Scientist: The target is the plastid lipid-associated protein/fibrillin conserved domain-containing protein from Guillardia theta: MRSAKESKEKLLDVILKGDEQSPSYLQDITSAIQELSASKCKFDSQTADGEWQLVFQQDSSDSPALQKFTRATEDSGKTFANFDVKEGVFYNKASVLSGVADLQATVKFDTVPGKEERISCDITDARVTIANFLTIPLPLRVKGGWLDFLYLDKDLRVTRGNRGGIFVHVRPIIPAMAIVFLQQLLADSSRLT

The starting minibinder is: MEINFDFDKMSDEEVDKIFEKIAKLFEEFLKNQGVSDEEAKKKAKELKKKLLDYYKKMRKIAV

Folding the sequences together gives this model.
């Protein structure tokens, strides 16, 4: 039986380095998630606090999951969830079309008595920000949502939503291109002096 | 960001296609939050209408 650390490493290795076209890709991810969720997870707000980056998403079992994985990033940029546990809210954010539009939903969350793995999720606002346009408010109130935490530690979050989707988040990854750009900028600056 | 977005050099048809794509991405974003298909479509249509109304206002001012 693999330890939680081994299952976590396997999960992230398959997600980040695996071949999405491999027949075993989804099975390996599903198996690692089952292993990580073997112990009942307790939602812990201090552990959940702060920013998370989405690295894997599977829609419900009734959808074409493999195509949705491979197509989830075509025009989408990066997708984040930012927990502000002090205020009892989190923000789901997606940057799309190479940053032309930022999509945001605001979610009020709370613990659920008798279900330690679950938070209630009520959408209280949505908005879209366009780089050349002002923020477009889109008032939205949706009650009755929830997330179940299947696994949660300081670096990894695995959840199932009320529509059956499975989401894997990690702490934000520093983009390799941003590091390369910064290194080039610093090098150019030293030559100009 | 490196992306420049210049409506002044785009046709009305090109702008409509971009706003439709943004609206579709927003619809999927909401569905991933657990919003019903019906409500997500409604908000996506509302978004596209608001984007087009803003664009028309800005074109009118620029003229």
């Amino acid at each position: 039986m693999r330890s939680a650390k081994e299952s976590k490493e396997k999960l992230l290795d398959v997600i980040l380095k695996g071949d999405e076209q491999s027949p075993s890709y989804l099975q390996d991810i599903t198996s690692a998630i089952q292993e990580l969720s073997a112990s009942k997870c307790k939602f812990d707000s201090q552990t959940a606090d702060g920013e998370w980056q989405l690295v894997f998403q599977q829609d419900s079992s009734d959808s074409p999951a493999l195509q949705k994985f491979t197509r989830a990033t075509e025009d989408s940029g990066k997708t984040f969830a930012n927990f502000d546990v002090k205020e009892g809210v989190f923000y789901n954010k997606a940057s799309v079309l190479s940053g032309v539009a930022d999509l945001q939903a605001t979610v009020k969350f709370d613990t659920v008595p008798g279900k330690e793995e679950r938070i209630s999720c009520d959408i209280t606002d949505a908005r879209v920000t366009i780089a050349n346009f002002l923020t477009i408010p889109l008032p939205l109130r949706v009650k009755g949502g929830w997330l179940d935490f299947l696994y949660l530690d300081k670096d990894l979050r695995v959840t199932r939503g009320n529509r059956g989707g499975i989401f894997v988040h990690v702490r934000p990854i520093i983009p390799a291109m941003a590091i390369v750009f910064l290194q080039q900028l610093l090098a150019d600056s030293s030559r100009l002096t | 960001m490196e992306i420049n977005f210049d409506f002044d050099k785009m046709s009305d048809e090109e702008v409509d296609k971009i706003f439709e794509k943004i609206a579709k991405l927003f619809e999927e974003f909401l569905k991933n939050q657990g919003v019903s298909d019906e409500e997500a479509k409604k908000k996506a249509k509302e978004l596209k209408k608001k984007l087009l109304d803003y664009y028309k206002k800005m074109r009118k001012i620029a003229v």

Where does it sit?

Colleague: Its two helices cover a largely hydrophobic patch of target strands, including Leu103, Val128, Ile130 and Leu138, with polar Asn92 and Arg163 nearby. Every structure and binding verdict here comes from computation rather than experiment.

Scientist: Take alanine, arginine and phenylalanine in place of binder Phe7, Lys50 and Leu51. Phe7 has no steady contact, Lys50 meets target Ile136 and Pro137's backbone, and Leu51 touches target Ile130. Is the predicted hold reduced?

Colleague: Yes, greatly, and no reliable pose emerges. The larger side chains may crowd the strands, but no substitution is isolated.

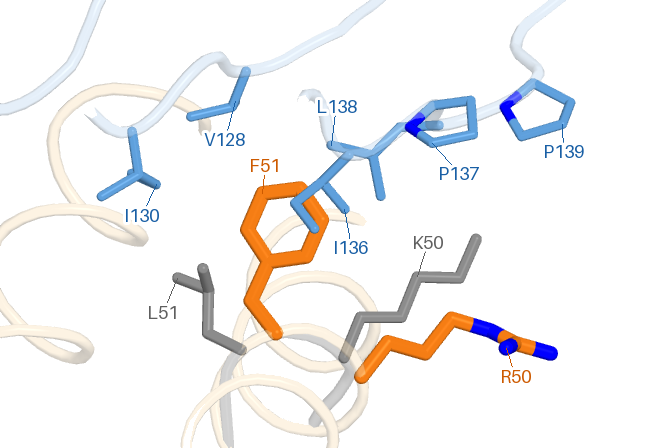
Phenylalanine at 51 and arginine at 50 near target Ile130 and Ile136, with old side chains gray, new ones orange and target residues blue. The close-ups each come from a single predicted structure, whose polar contacts are dashed; the text counts only contacts that most of the models share.

Scientist: Try serine, phenylalanine and tyrosine in place of Gln33, Glu39 and Lys43. Gln33 hydrogen-bonds to target Asn92, the others touch target Leu140, and Lys43 also bonds to target Pro139's backbone. Better, worse or a tie?

Colleague: Predicted to be far worse, with no dependable placement. Serine may be too short, or the rings too bulky.

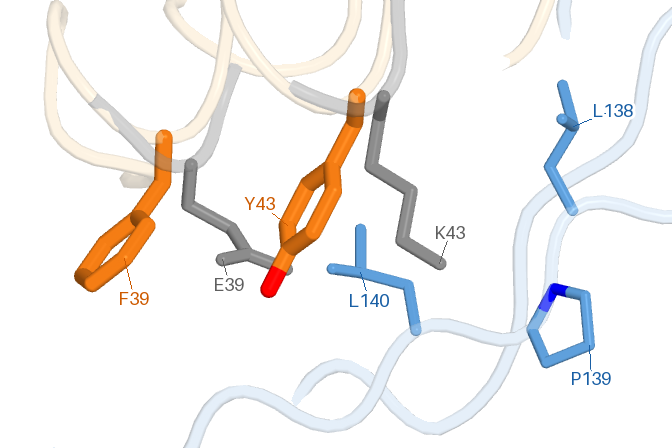
Tyrosine at 43 and phenylalanine at 39 near target Pro139 and Leu140.

Scientist: Does methionine in place of Leu51, which touches target Ile130, gain or lose predicted affinity?

Colleague: It gains predicted affinity and becomes the parent. Met51 reaches both Ile130 and Ile136 on the target, probably because its flexible, unbranched chain fits between them. Binder Phe5 leaves target Val100.

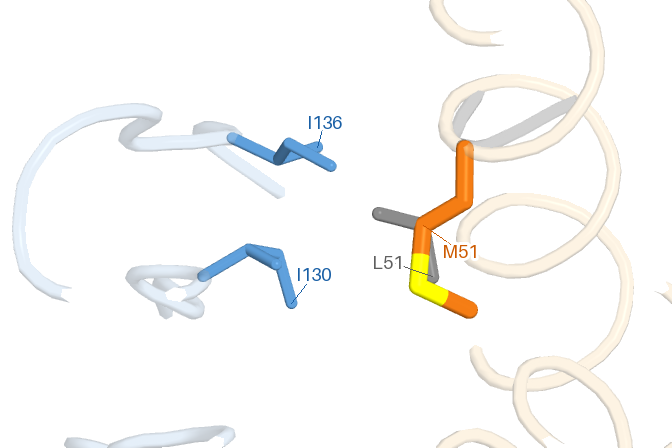
Methionine at 51 with target Ile130 and Ile136.

Scientist: Consider glutamate in place of Leu25 and Asp37, with asparagine in place of Phe29. On the target, Leu25 covers Val96 and Leu97, Asp37 pairs with Arg163, and Phe29 lies across Ala94, Leu103 and their neighbors. Does the modelled grip weaken?

Colleague: Yes, sharply, and the pose is uncertain. Polar groups at 25 and 29 probably suit that greasy surface poorly.

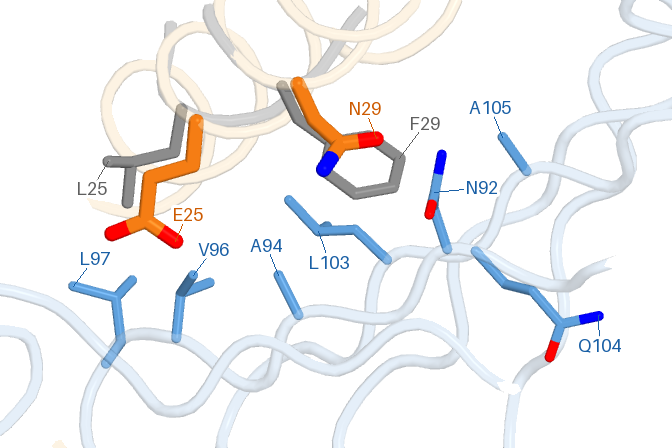
Asparagine at 29 and glutamate at 25 near target Ala94, Leu97 and Leu103.

Scientist: How would you rate glycine in place of Tyr54, which rests on target Leu134?

Colleague: Much worse in the prediction. Gly54 has no steady contact, the binder shifts, and its Lys50 loses the bond to target Pro137. Presumably nothing here makes up for the missing ring.

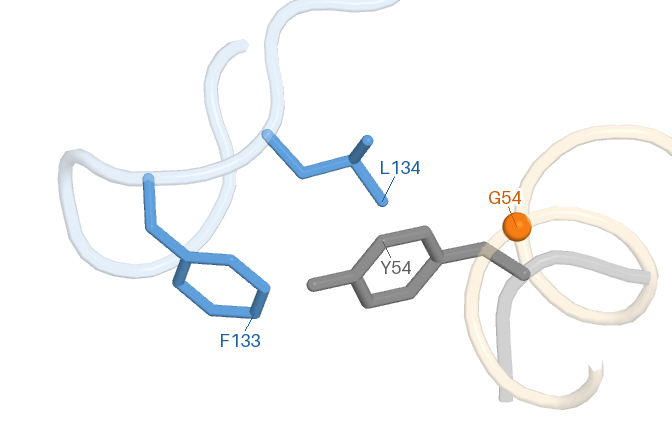
Glycine at 54 with target Phe133 and Leu134.

Scientist: Combine glycine in place of Tyr54 with aspartate and asparagine in place of Asn32 and Gln33, which hydrogen-bond to target Gln57 and Asn92 respectively. Is expected affinity up or down?

Colleague: Expected affinity is far down, with no credible pose. Losing the tyrosine could suffice in this parent, so the other substitutions are hard to judge.

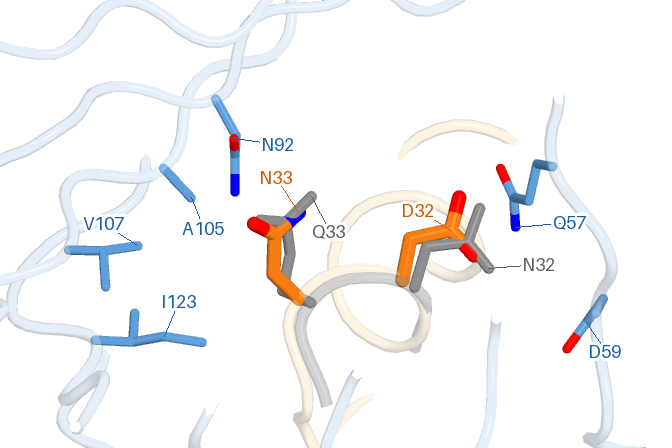
Asparagine at 33 and aspartate at 32 near target Gln57, Asp59 and Asn92.

Scientist: Take leucine, isoleucine and alanine in place of Gln33, Val35 and Glu39, which meet target Asn92, Arg163 and Leu140 respectively. Does the computed hold suffer?

Colleague: Yes, badly, and the binder has no settled position. Leucine's side chain cannot hydrogen-bond to target Asn92, which may contribute.

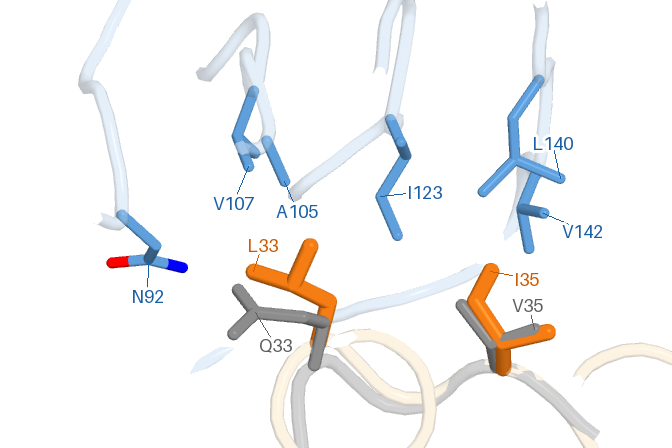
Leucine at 33 and isoleucine at 35 near target Asn92, Ile123 and Val142.

Scientist: What is the verdict on asparagine in place of Asp37, the salt-bridge partner of target Arg163?

Colleague: A predicted tie, so the parent stays. The bridge goes, as does binder Val35's backbone bond to that arginine, while binder Ile3 and Phe5 pick up target Ser98 and Val100. The bridge seems dispensable, or those contacts compensate.

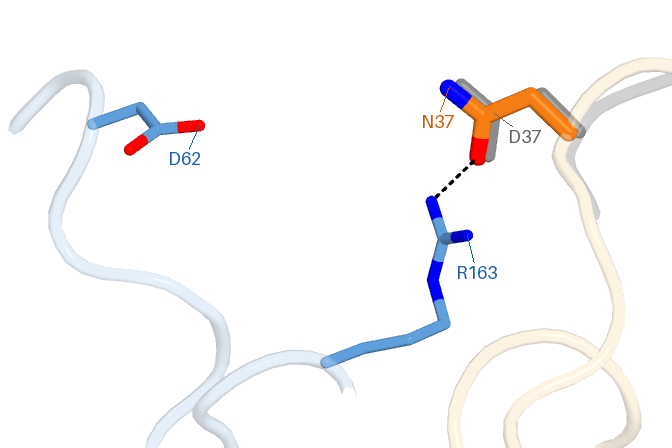
Asparagine at 37 with target Asp62 and Arg163.

Scientist: Try glutamate, isoleucine and phenylalanine in place of Phe29, Val35 and Lys43, whose target partners include Leu103, Arg163 and Leu140 respectively. Is affinity predicted to rise or fall?

Colleague: It is predicted to fall steeply, without a trustworthy pose. Burying a charge where Phe29 sat is a plausible cause, though the other substitutions could contribute.

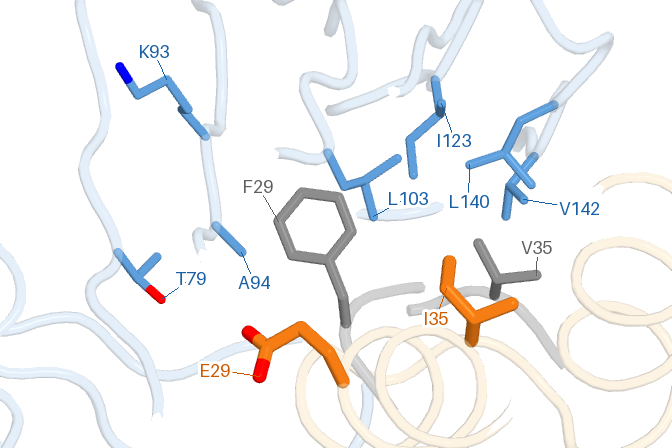
Glutamate at 29 and isoleucine at 35 near target Ala94, Leu103 and Val142.

Scientist: Does isoleucine in place of Gln33, the hydrogen-bond partner of target Asn92, loosen the modelled hold?

Colleague: Yes, the modelled hold is reduced. Ile33 touches target Asn92 and Ile123, and binder Phe5 finds target Ala131, but the hydrogen bond goes, along with binder Val35's bond to target Arg163. Extra packing apparently cannot replace those polar links.

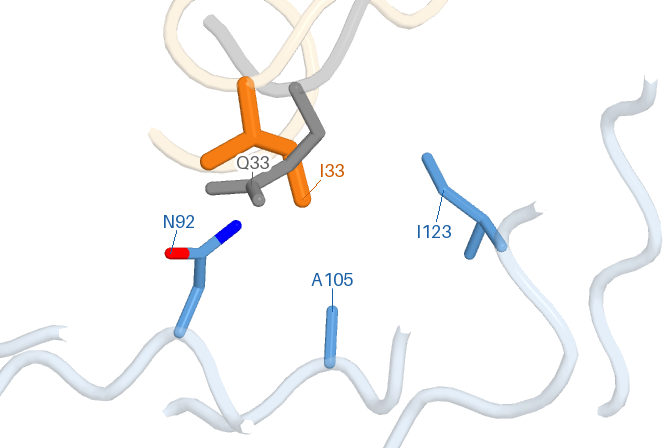
Isoleucine at 33 with target Asn92, Ala105 and Ile123.

Scientist: Consider proline, alanine and glycine in place of Phe7, Val35 and Lys43. Phe7 has no steady partner, Val35's backbone bonds to target Arg163, and Lys43 meets target Pro139 and Leu140. Better, worse or level?

Colleague: Predicted to be better, and all three carry forward. Pro7 makes no steady contact, Ala35 keeps the backbone bond, and Gly43 only grazes target Leu140. Binder Phe26 now reaches that leucine as Glu39 leaves it, and binder Phe5 and Lys31 meet target Val100 and Arg163. Smaller side chains may allow closer seating, but credit belongs to the set.

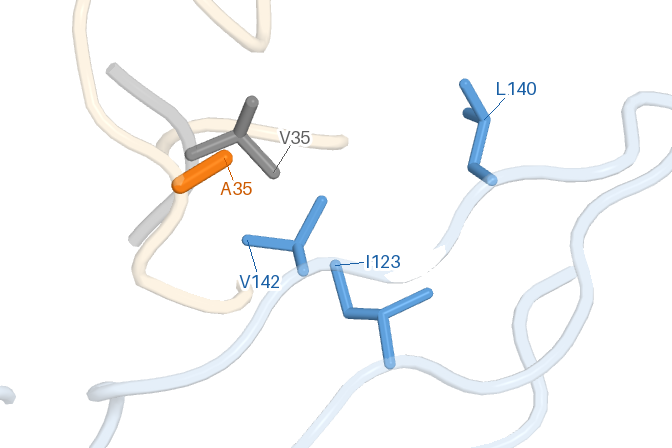
Alanine at 35 with target Ile123, Leu140 and Val142.

Scientist: Now take aspartate, glycine and lysine in place of Asn32, Tyr54 and Met58. Asn32 meets target Gln57 and Phe167, Tyr54 rests on target Leu134, and Met58 has no steady contact. A gain or loss in computed affinity?

Colleague: A computed gain, making this the parent. Asp32 keeps both contacts, despite the like charge of target Asp59 nearby. Gly54 hardly reaches target Leu134, but Lys58 lies against it and target Phe133, bonding to the latter's backbone. Binder Tyr55 and Phe19 gain target Phe133 and Ile130, while binder Lys21 leaves target Leu97. These new contacts may offset the missing ring, so costly earlier.

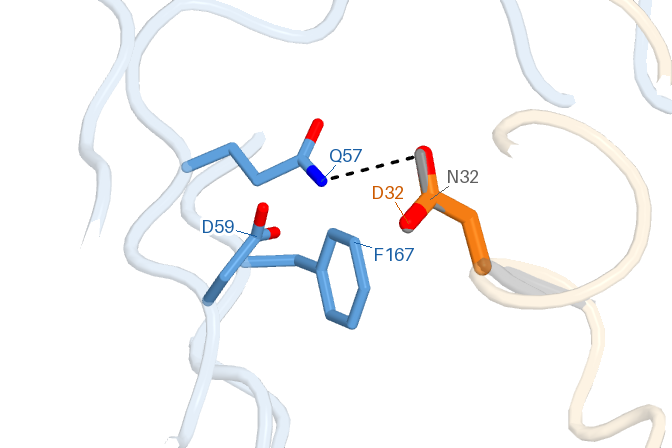
Aspartate at 32 with target Gln57, Asp59 and Phe167.

Scientist: Does asparagine in place of Met1, which has no steady contact, weaken the predicted hold?

Colleague: No, the predicted hold is about the same, and the parent stays. Asn1 adds a backbone hydrogen bond to target Ser98, probably worth little at a mobile chain end.

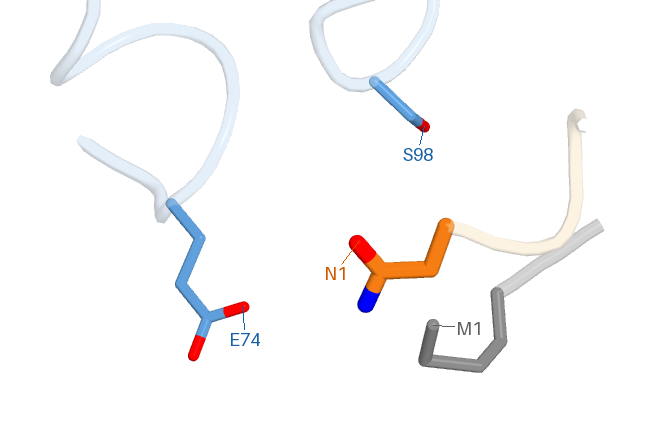
Asparagine at 1 with target Glu74 and Ser98.

Scientist: Rate valine, glycine and arginine in place of Leu30, Asp37 and Met51, which meet target Leu140, Arg163 and Ile130 respectively.

Colleague: Far worse, by prediction. Val30 keeps its contact, Gly37 scarcely reaches the arginine, and Arg51 has no steady partner. Binder Phe5 and Pro7 lose target Phe133, and binder Gly34 loses its bond to target Asn162. I suspect the charge at hydrophobic position 51, though it isn't isolated.

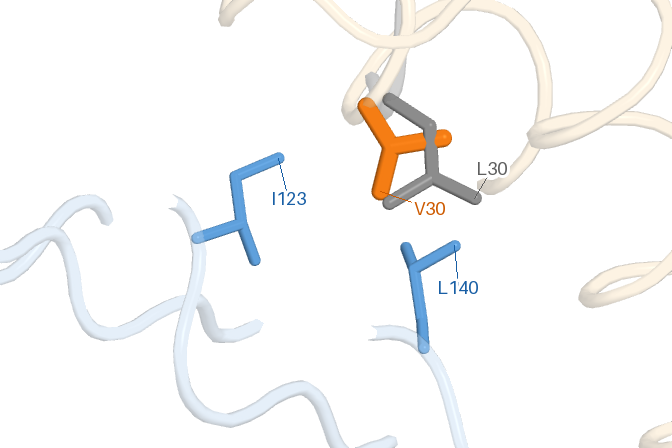
Valine at 30 with target Ile123 and Leu140.

Scientist: Try valine, asparagine and leucine in place of Ile22, Gln33 and Lys48. Ile22 touches target Ala101 and Ile130, Gln33 meets target Asn92 and Ile123, and Lys48 has no steady contact. Does expected affinity climb or drop?

Colleague: Neither; expected affinity is about unchanged, so none is kept. Val22 and Asn33 preserve the contacts, including the hydrogen bond, and Leu48 adds none. Similar chemistry seems to suffice.

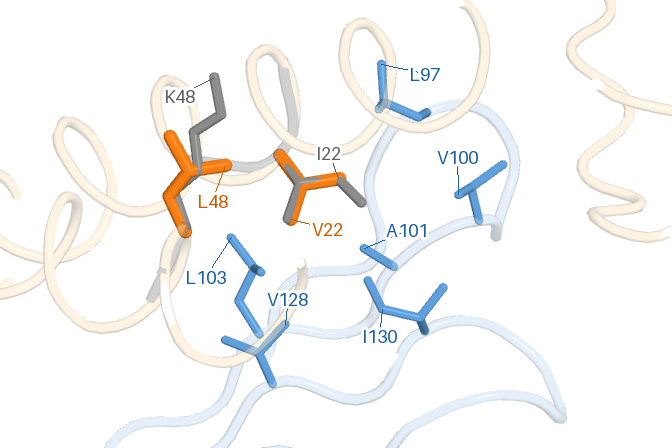
Valine at 22 and leucine at 48 with target Ala101, Val128 and Ile130.

Scientist: Which design is best overall?

Colleague: The one carrying Pro7, Asp32, Ala35, Gly43, Met51, Gly54 and Lys58, predicted to bind far better than the start, with a confident interface: MEINFDPDKMSDEEVDKIFEKIAKLFEEFLKDQGASDEEAKKGAKELKKKMLDGYKKKRKIAV

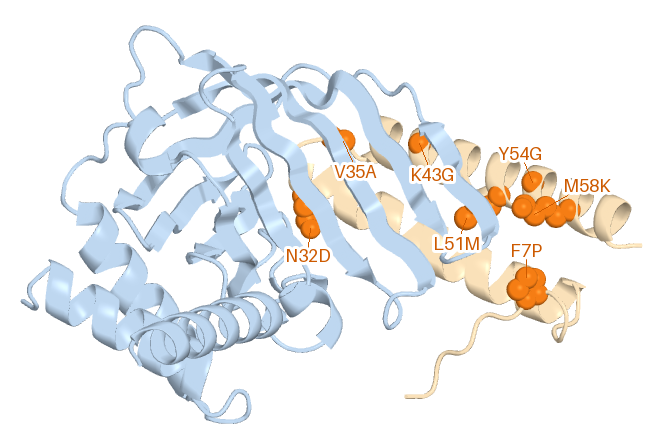
The whole final complex, target pale blue and binder pale orange, with side chains that differ from the start as orange spheres.

Scientist: What does this target want from a binder?

Colleague: The predictions favor a hydrophobic face: binder Phe26 and Phe29 around target Leu103, aliphatic side chains at 22, 25, 30 and 47, and flexible methionine at 51 beside target Ile130. Phe26 and Leu47 are never varied, so their role is inferred from contacts.

At the edges, they favor an amide at binder 33 for target Asn92, small residues at 35 and 43, and binder Tyr55 and Lys58 against target Phe133. The salt bridge from binder 37 looks optional. They discourage nonpolar residues at 33 and removing Tyr54 without replacement contacts. Polar or charged groups at 25, 29 or 51 and rings at 43 also look unfavorable, though each appears only in combination with other substitutions.